# Interface mutations in a minibinder against eukaryotic translation initiation factor 1

The target is eukaryotic translation initiation factor 1 L homeolog.

Target sequence: MSAIHNLQPFDPFANVSTGALWLPAGGEDSIHIRIQQRNGRKTLTTVQGIADAYDKKKLVKAFKKKFACNGTVVDHPEYGEVIQLQGDQRKNACQFLMEVGLAKEDQLKVHGF

Starting binder sequence: SEREFRRRLRRLRRLYRKFNRSEVRILRRALETGNARTILSFMKFKAARKMRAADEVVRIIERLQAELNQ

All structures and binding effects described here are inferred by computation, and none has been measured.

## Binder helices 3 and 4 and their connecting loop

The F42I mutant is predicted to lose affinity relative to the starting binder, which remains the working design. In helix 3, binder F42 lies against target K58, L59, A62 and V100, and its backbone hydrogen-bonds to that of target D55. The mutant cannot be placed reliably on the target, perhaps because the shorter, branched isoleucine cannot cover the surface that the ring spans.

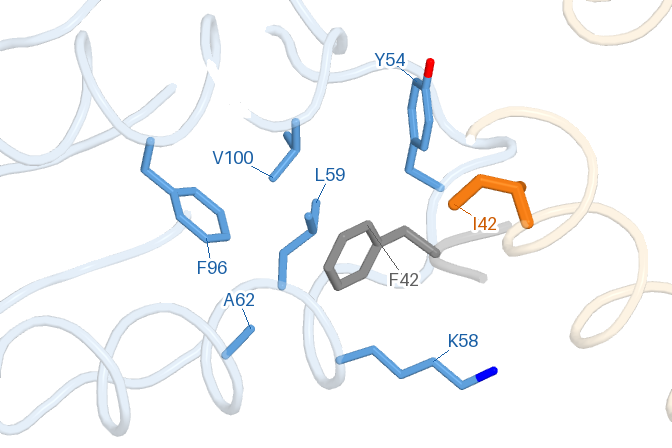
F42I overlaid on the earlier pose, with the old side chain in gray, the new one in orange and target residues including K58, L59, A62 and V100 in blue. Only one of the repeated predictions is pictured each time, with dashes for its possible hydrogen bonds; some don't hold up in repeat predictions, and the text doesn't count them.

Introducing K46N+Q65I greatly decreases predicted affinity, and neither mutation is kept. Binder K46, in a loop, has no steady target contact, whereas Q65 in helix 4 rests on target L7. No dependable binding mode emerges for the mutant. Disturbed packing at L7 is one possible cause, but the pair does not reveal which mutation is responsible.

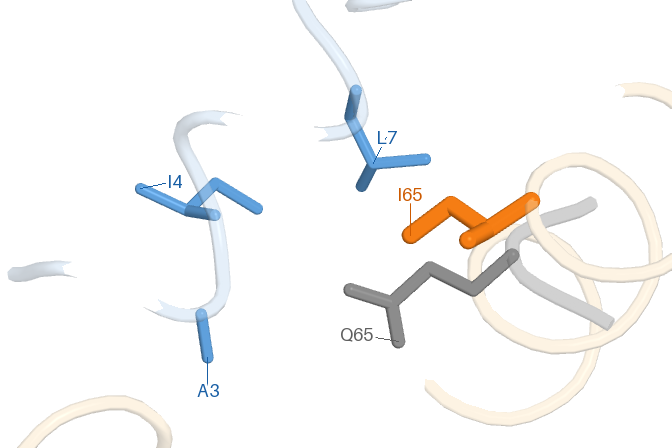
Q65I overlaid on the earlier pose, near target A3, I4 and L7.

R21D+K44L yields a binder expected to grip the target far less firmly than the working design, and it is set aside. Binder R21 in helix 2 makes no lasting contact. Binder K44 hydrogen-bonds to the target backbone at D52 and A53, lies along Y54 and D55, and forms a salt bridge with E81. The mutant's placement is uncertain, but leucine cannot pair with a carboxylate. That suggests a cost at position 44, without excluding one from the charge reversal at position 21.

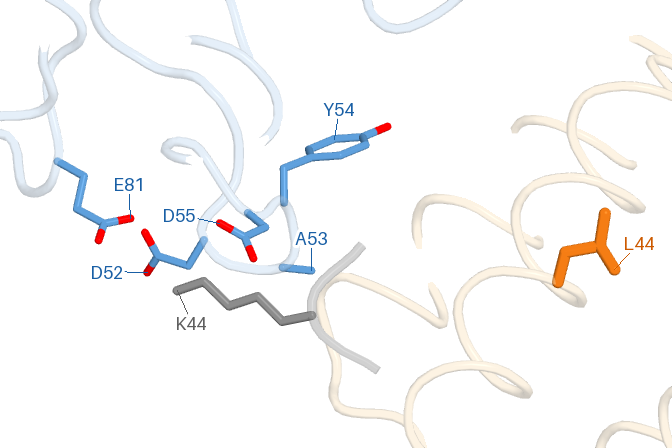
K44L overlaid on the earlier pose, near target D52, A53, Y54, D55 and E81.

## The turn between binder helices 2 and 3 and its flanks

The N35M mutation is predicted to leave the binder better able to bind the target. The loop asparagine hydrogen-bonds to the backbone of target E99, whereas methionine settles against both E99 and V100. A flexible, nonpolar side chain plausibly gains more by covering this helix end than asparagine gains from a bond for which water competes. Although binder R29 loses its packing with target K104, and binder L68 with target L7, this mutant becomes the working design.

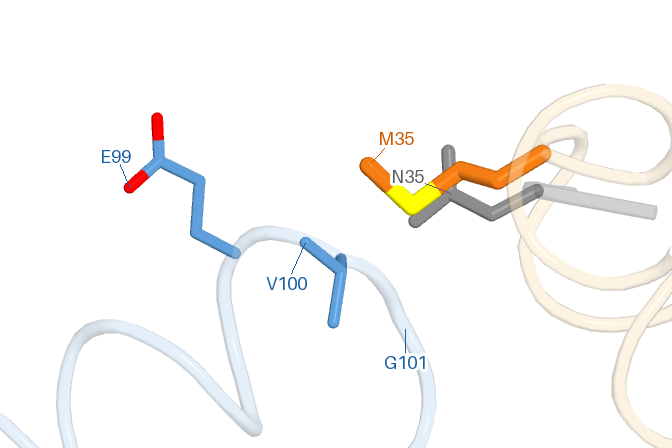
N35M beside target E99, V100 and G101.

Next is G34L, whose computed binding is far weaker than that of the working design, so glycine stays. Binder G34 follows helix 2 and has no steady target contact, and the mutant has no reliable pose. Contacts therefore do not explain the loss. Glycine may allow a backbone turn that leucine would strain.

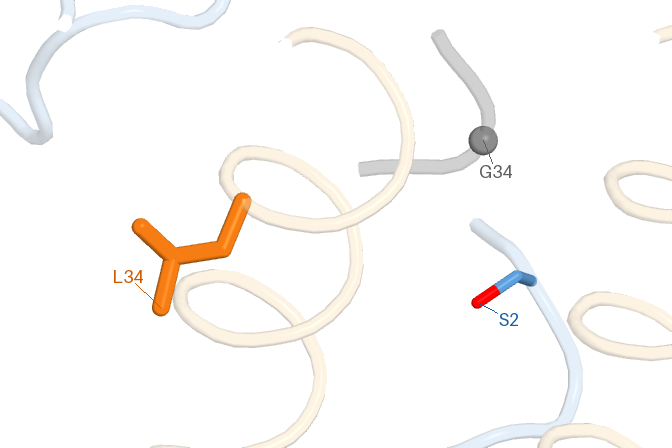
G34L overlaid on the earlier pose, near target S2.

With L31M+I39Q, the predicted outcome is a steep decline in binding, and the pair is dropped. Binder L31 in helix 2 contacts target F13, and binder I39 in helix 3 contacts target Y54 and G101. The replacements cannot be positioned with confidence. A polar amide may suit the Y54 surface poorly, or methionine may fit F13 less snugly, but the effects cannot be separated.

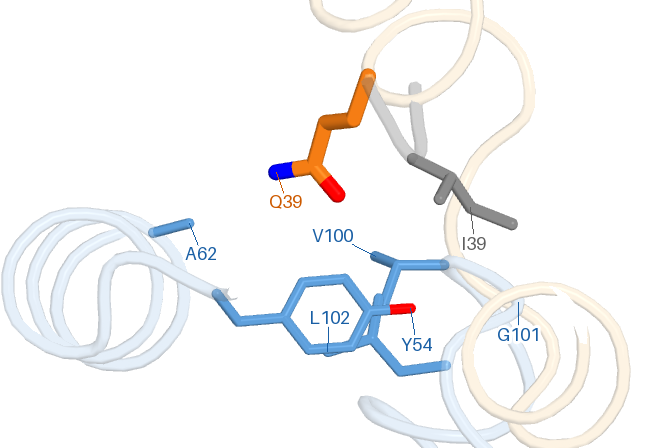
I39Q overlaid on the earlier pose, near target Y54, V100, G101 and L102.

The R25K mutant is predicted to keep about the same affinity and is not adopted. In helix 2, binder R25 lies against target G27 and hydrogen-bonds to its backbone. Lysine holds no steady contact, while binder L68 picks up packing with target F10. Either the G27 interaction contributes little or the distant gain offsets its loss.

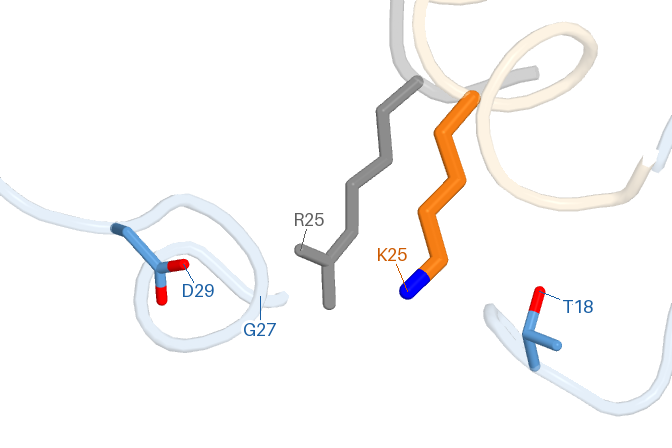
R25K near target T18, G27 and D29.

Introducing T38M sharply decreases modelled affinity, and threonine is retained. Binder T38 in helix 3 meets target V100, which binder M35 and F42 also contact. The mutant has no trustworthy pose, but a long side chain may crowd a site that already accommodates a compact one.

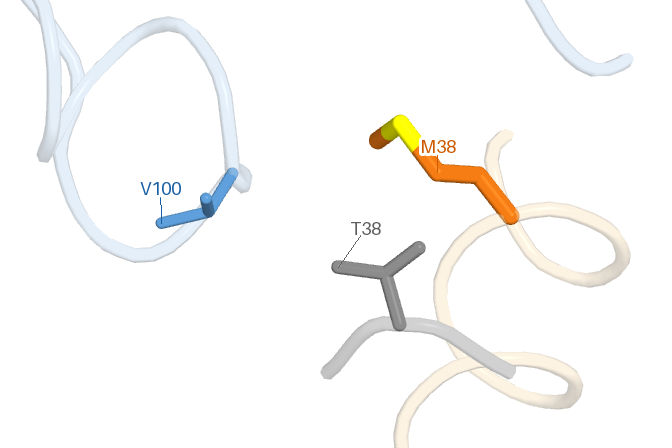
T38M overlaid on the earlier pose, beside target V100.

T33N yields a binder predicted to hold the target much less firmly than the working design, which stands. Binder T33 ends helix 2 and only grazes target G101, and the mutant's position is unresolved. So light a contact does not account for the loss. Asparagine might alter how the helix passes into the turn.

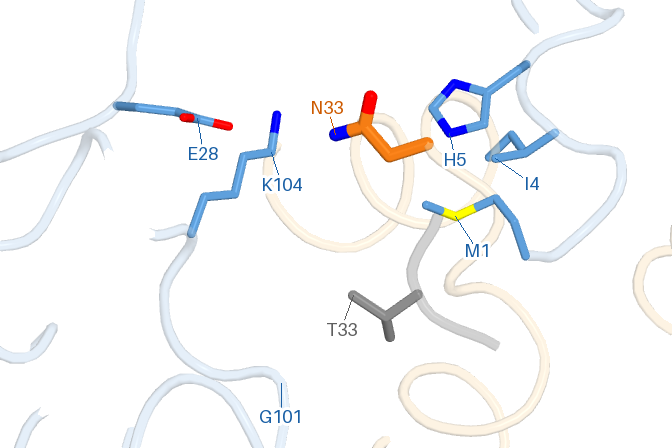
T33N overlaid on the earlier pose, near target I4, E28, G101 and K104.

## The target's N-terminal segment and the region around A53

R28K+E32N is predicted to leave the binder about as able to bind as before, and is not carried forward. In helix 2, binder R28 forms a salt bridge with target D11 and leans on F13, while binder E32 brushes target I4. In the mutant the pose shifts. Binder K28 contacts target A20 through L23 and hydrogen-bonds to the A20 backbone, while binder N32 touches target L23 and bonds to its backbone. Binder helix 1 also exchanges contacts with target F10 and P12 for contacts with L21. This largely looped target segment may offer alternative arrangements of similar merit.

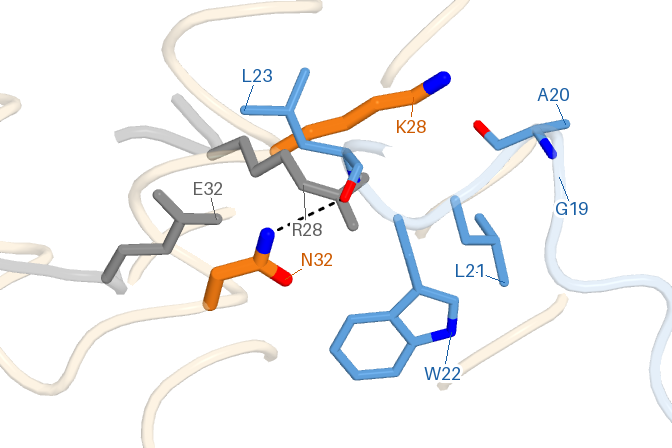
R28K+E32N near target A20, L21, W22 and L23, with the old binder overlaid on the new pose.

For L31N+S41H, computed binding is far weaker than that of the working design, and both mutations are discarded. Binder L31 sits against target F13, while S41 in helix 3 only skims target K58. The mutant adopts no convincing pose. Asparagine may be a poor partner for the aromatic ring, or histidine may be too bulky. As with L31M, the accompanying mutation leaves the role of position 31 unsettled.

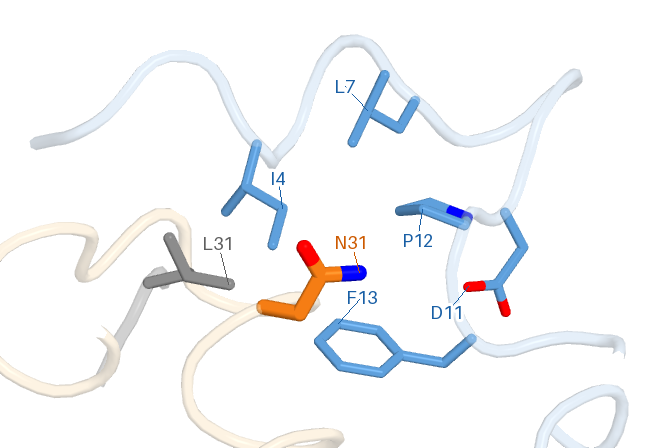
L31N overlaid on the earlier pose, near target I4, L7, P12 and F13.

The binder next receives Q65L, and the predicted result is a large decline in binding, so glutamine stays. Binder Q65 contacts target L7, but the leucine mutant cannot be reliably placed. This single mutation suggests that Q65I could have contributed to the earlier loss with K46N. Glutamine's reach or polar tip may matter, although the L7 contact alone does not show why.

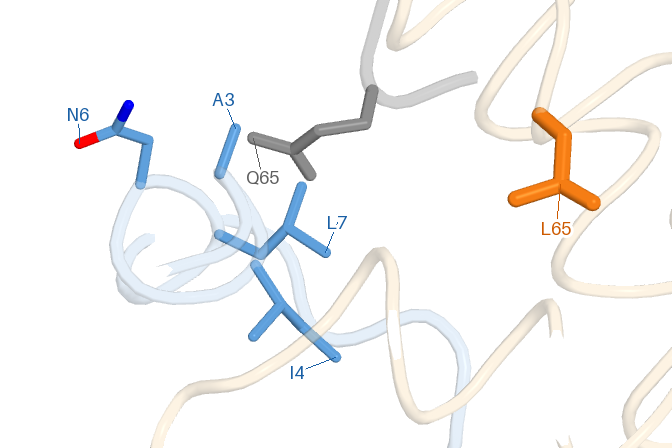
Q65L overlaid on the earlier pose, near target A3, I4, N6 and L7.

The E23H mutant is expected to lose affinity and is not kept. Binder E23 in helix 2 lightly touches target A53, whereas histidine has no persistent partner. Elsewhere, binder R28 loses its salt bridge with target D11, while binder K44 gains one with target D52 and binder R29 gains packing with target A103. These mixed changes offer no clear explanation.

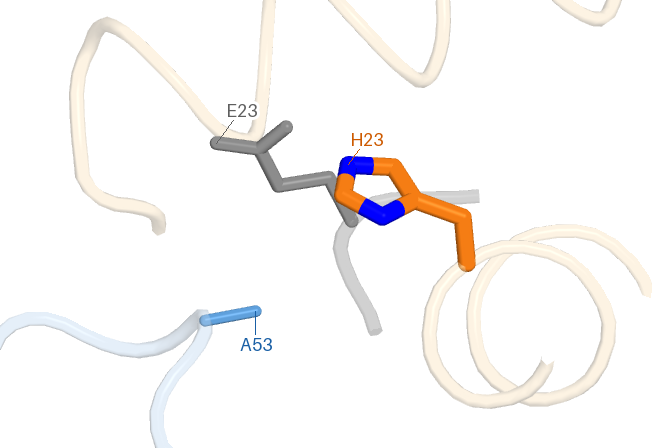
E23H near target A53.

Introducing Y16L increases predicted affinity, and the mutation joins N35M in the working design. In helix 1, binder Y16 contacts target P12, F13 and V16 and hydrogen-bonds to the P12 backbone. Leucine keeps only the F13 and V16 contacts, suggesting that a smaller aliphatic group suits this nonpolar patch. Binder R29 also trades a hydrogen bond with target Q107 for bonds to the G101 and A103 backbones and packing against A103, so part of the benefit may be indirect.

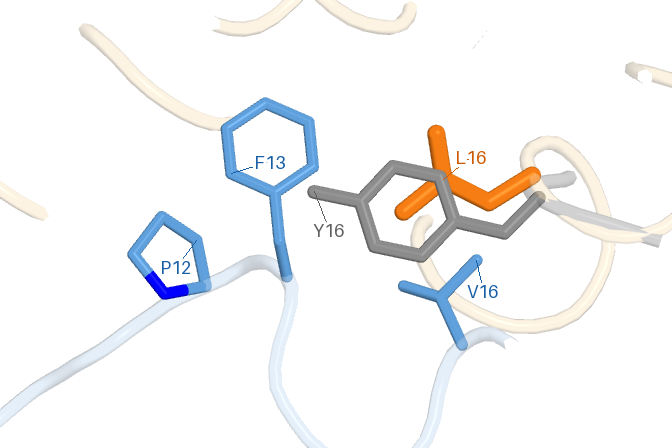
Y16L beside target P12, F13 and V16.

I61L yields a binder modelled to grip about as firmly as the working design, which is retained. At this helix 4 position, both isomers contact target P12 and F13, so either shape appears acceptable. Binder F5 gains contact with target F10, while binder L27 and L31 lose target F13 and binder I39 loses target Y54, with little apparent net effect.

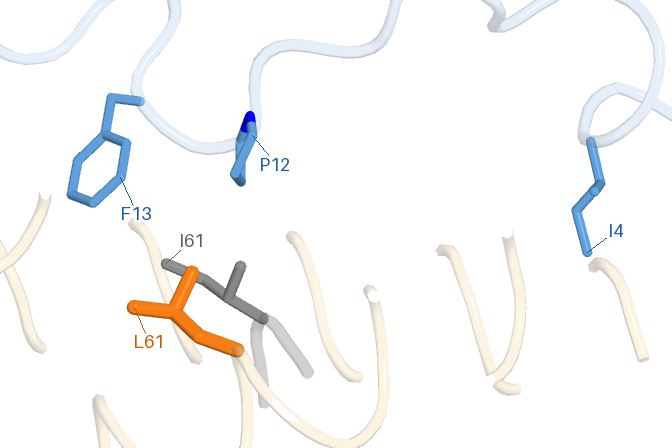
I61L near target I4, P12 and F13.

I26A+L27F is predicted to leave the binder far better able to bind, and both helix 2 mutations enter the working design. Binder I26 contacts target A53 and Y54, whereas alanine touches only Y54. At binder position 27, both leucine and phenylalanine meet target F13. Binder S22 gains hydrogen bonds to the target backbone at D52 and A53, and binder L9 gains contact with target P12.

Alanine may let the helix approach the A53 loop, and phenylalanine may offer F13 a broader, aromatic surface, but neither mutation is tested alone. The predicted gain comes despite lost binder contacts: R29 with the target A103 backbone, I39 with target Y54, and I61 with target P12.

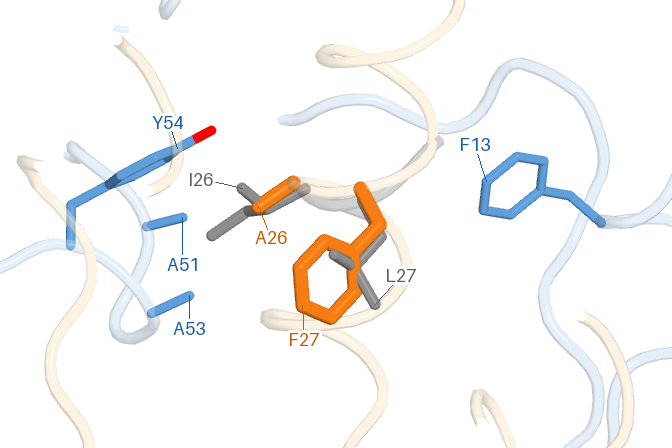
I26A+L27F near target F13, A51, A53 and Y54.

## The interface as a whole

The best design overall carries Y16L+I26A+L27F+N35M. It is predicted to bind far better than the starting binder, and its interface is modelled with confidence.

Final binder sequence: SEREFRRRLRRLRRLLRKFNRSEVRAFRRALETGMARTILSFMKFKAARKMRAADEVVRIIERLQAELNQ

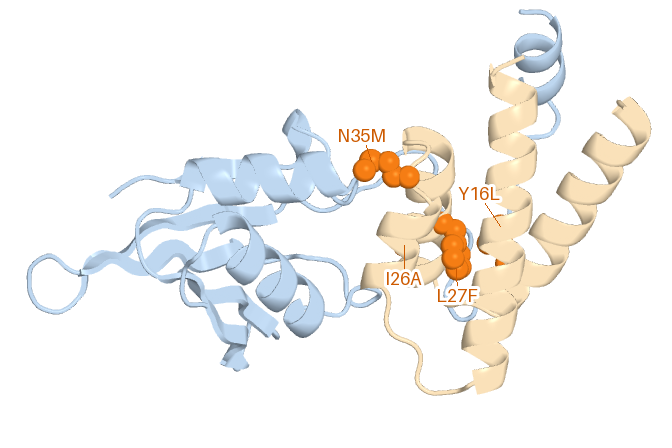
The whole final complex, with the target in pale blue, the binder in pale orange and the side chains that differ from the start as orange spheres.

The predictions favor nonpolar coverage of two target surfaces. Around target P12, F13 and V16, they favor leucine at binder position 16 and phenylalanine at 27 together with alanine at 26. Binder L31 also lines this patch, and position 61 accepts isoleucine or leucine. On the target helices bearing K58, L59, A62, E99 and V100, they favor an aromatic F42, a compact T38 and a flexible M35 in the binder.

At the target's D52–D55 loop, the favored design supplies hydrogen bonds from binder S22 and K44, with the lysine's positive charge also pairing with target E81. The evidence for keeping binder K44, L31 and I39 comes from their contacts and from double mutants only.

The predictions disfavor replacing binder F42 with isoleucine, T38 with methionine, Q65 with leucine or E23 with histidine, as well as altering the turn with T33N or G34L. Added hydrophobicity appears to help only where the side chain fits, and residues with little target contact are not necessarily free to change.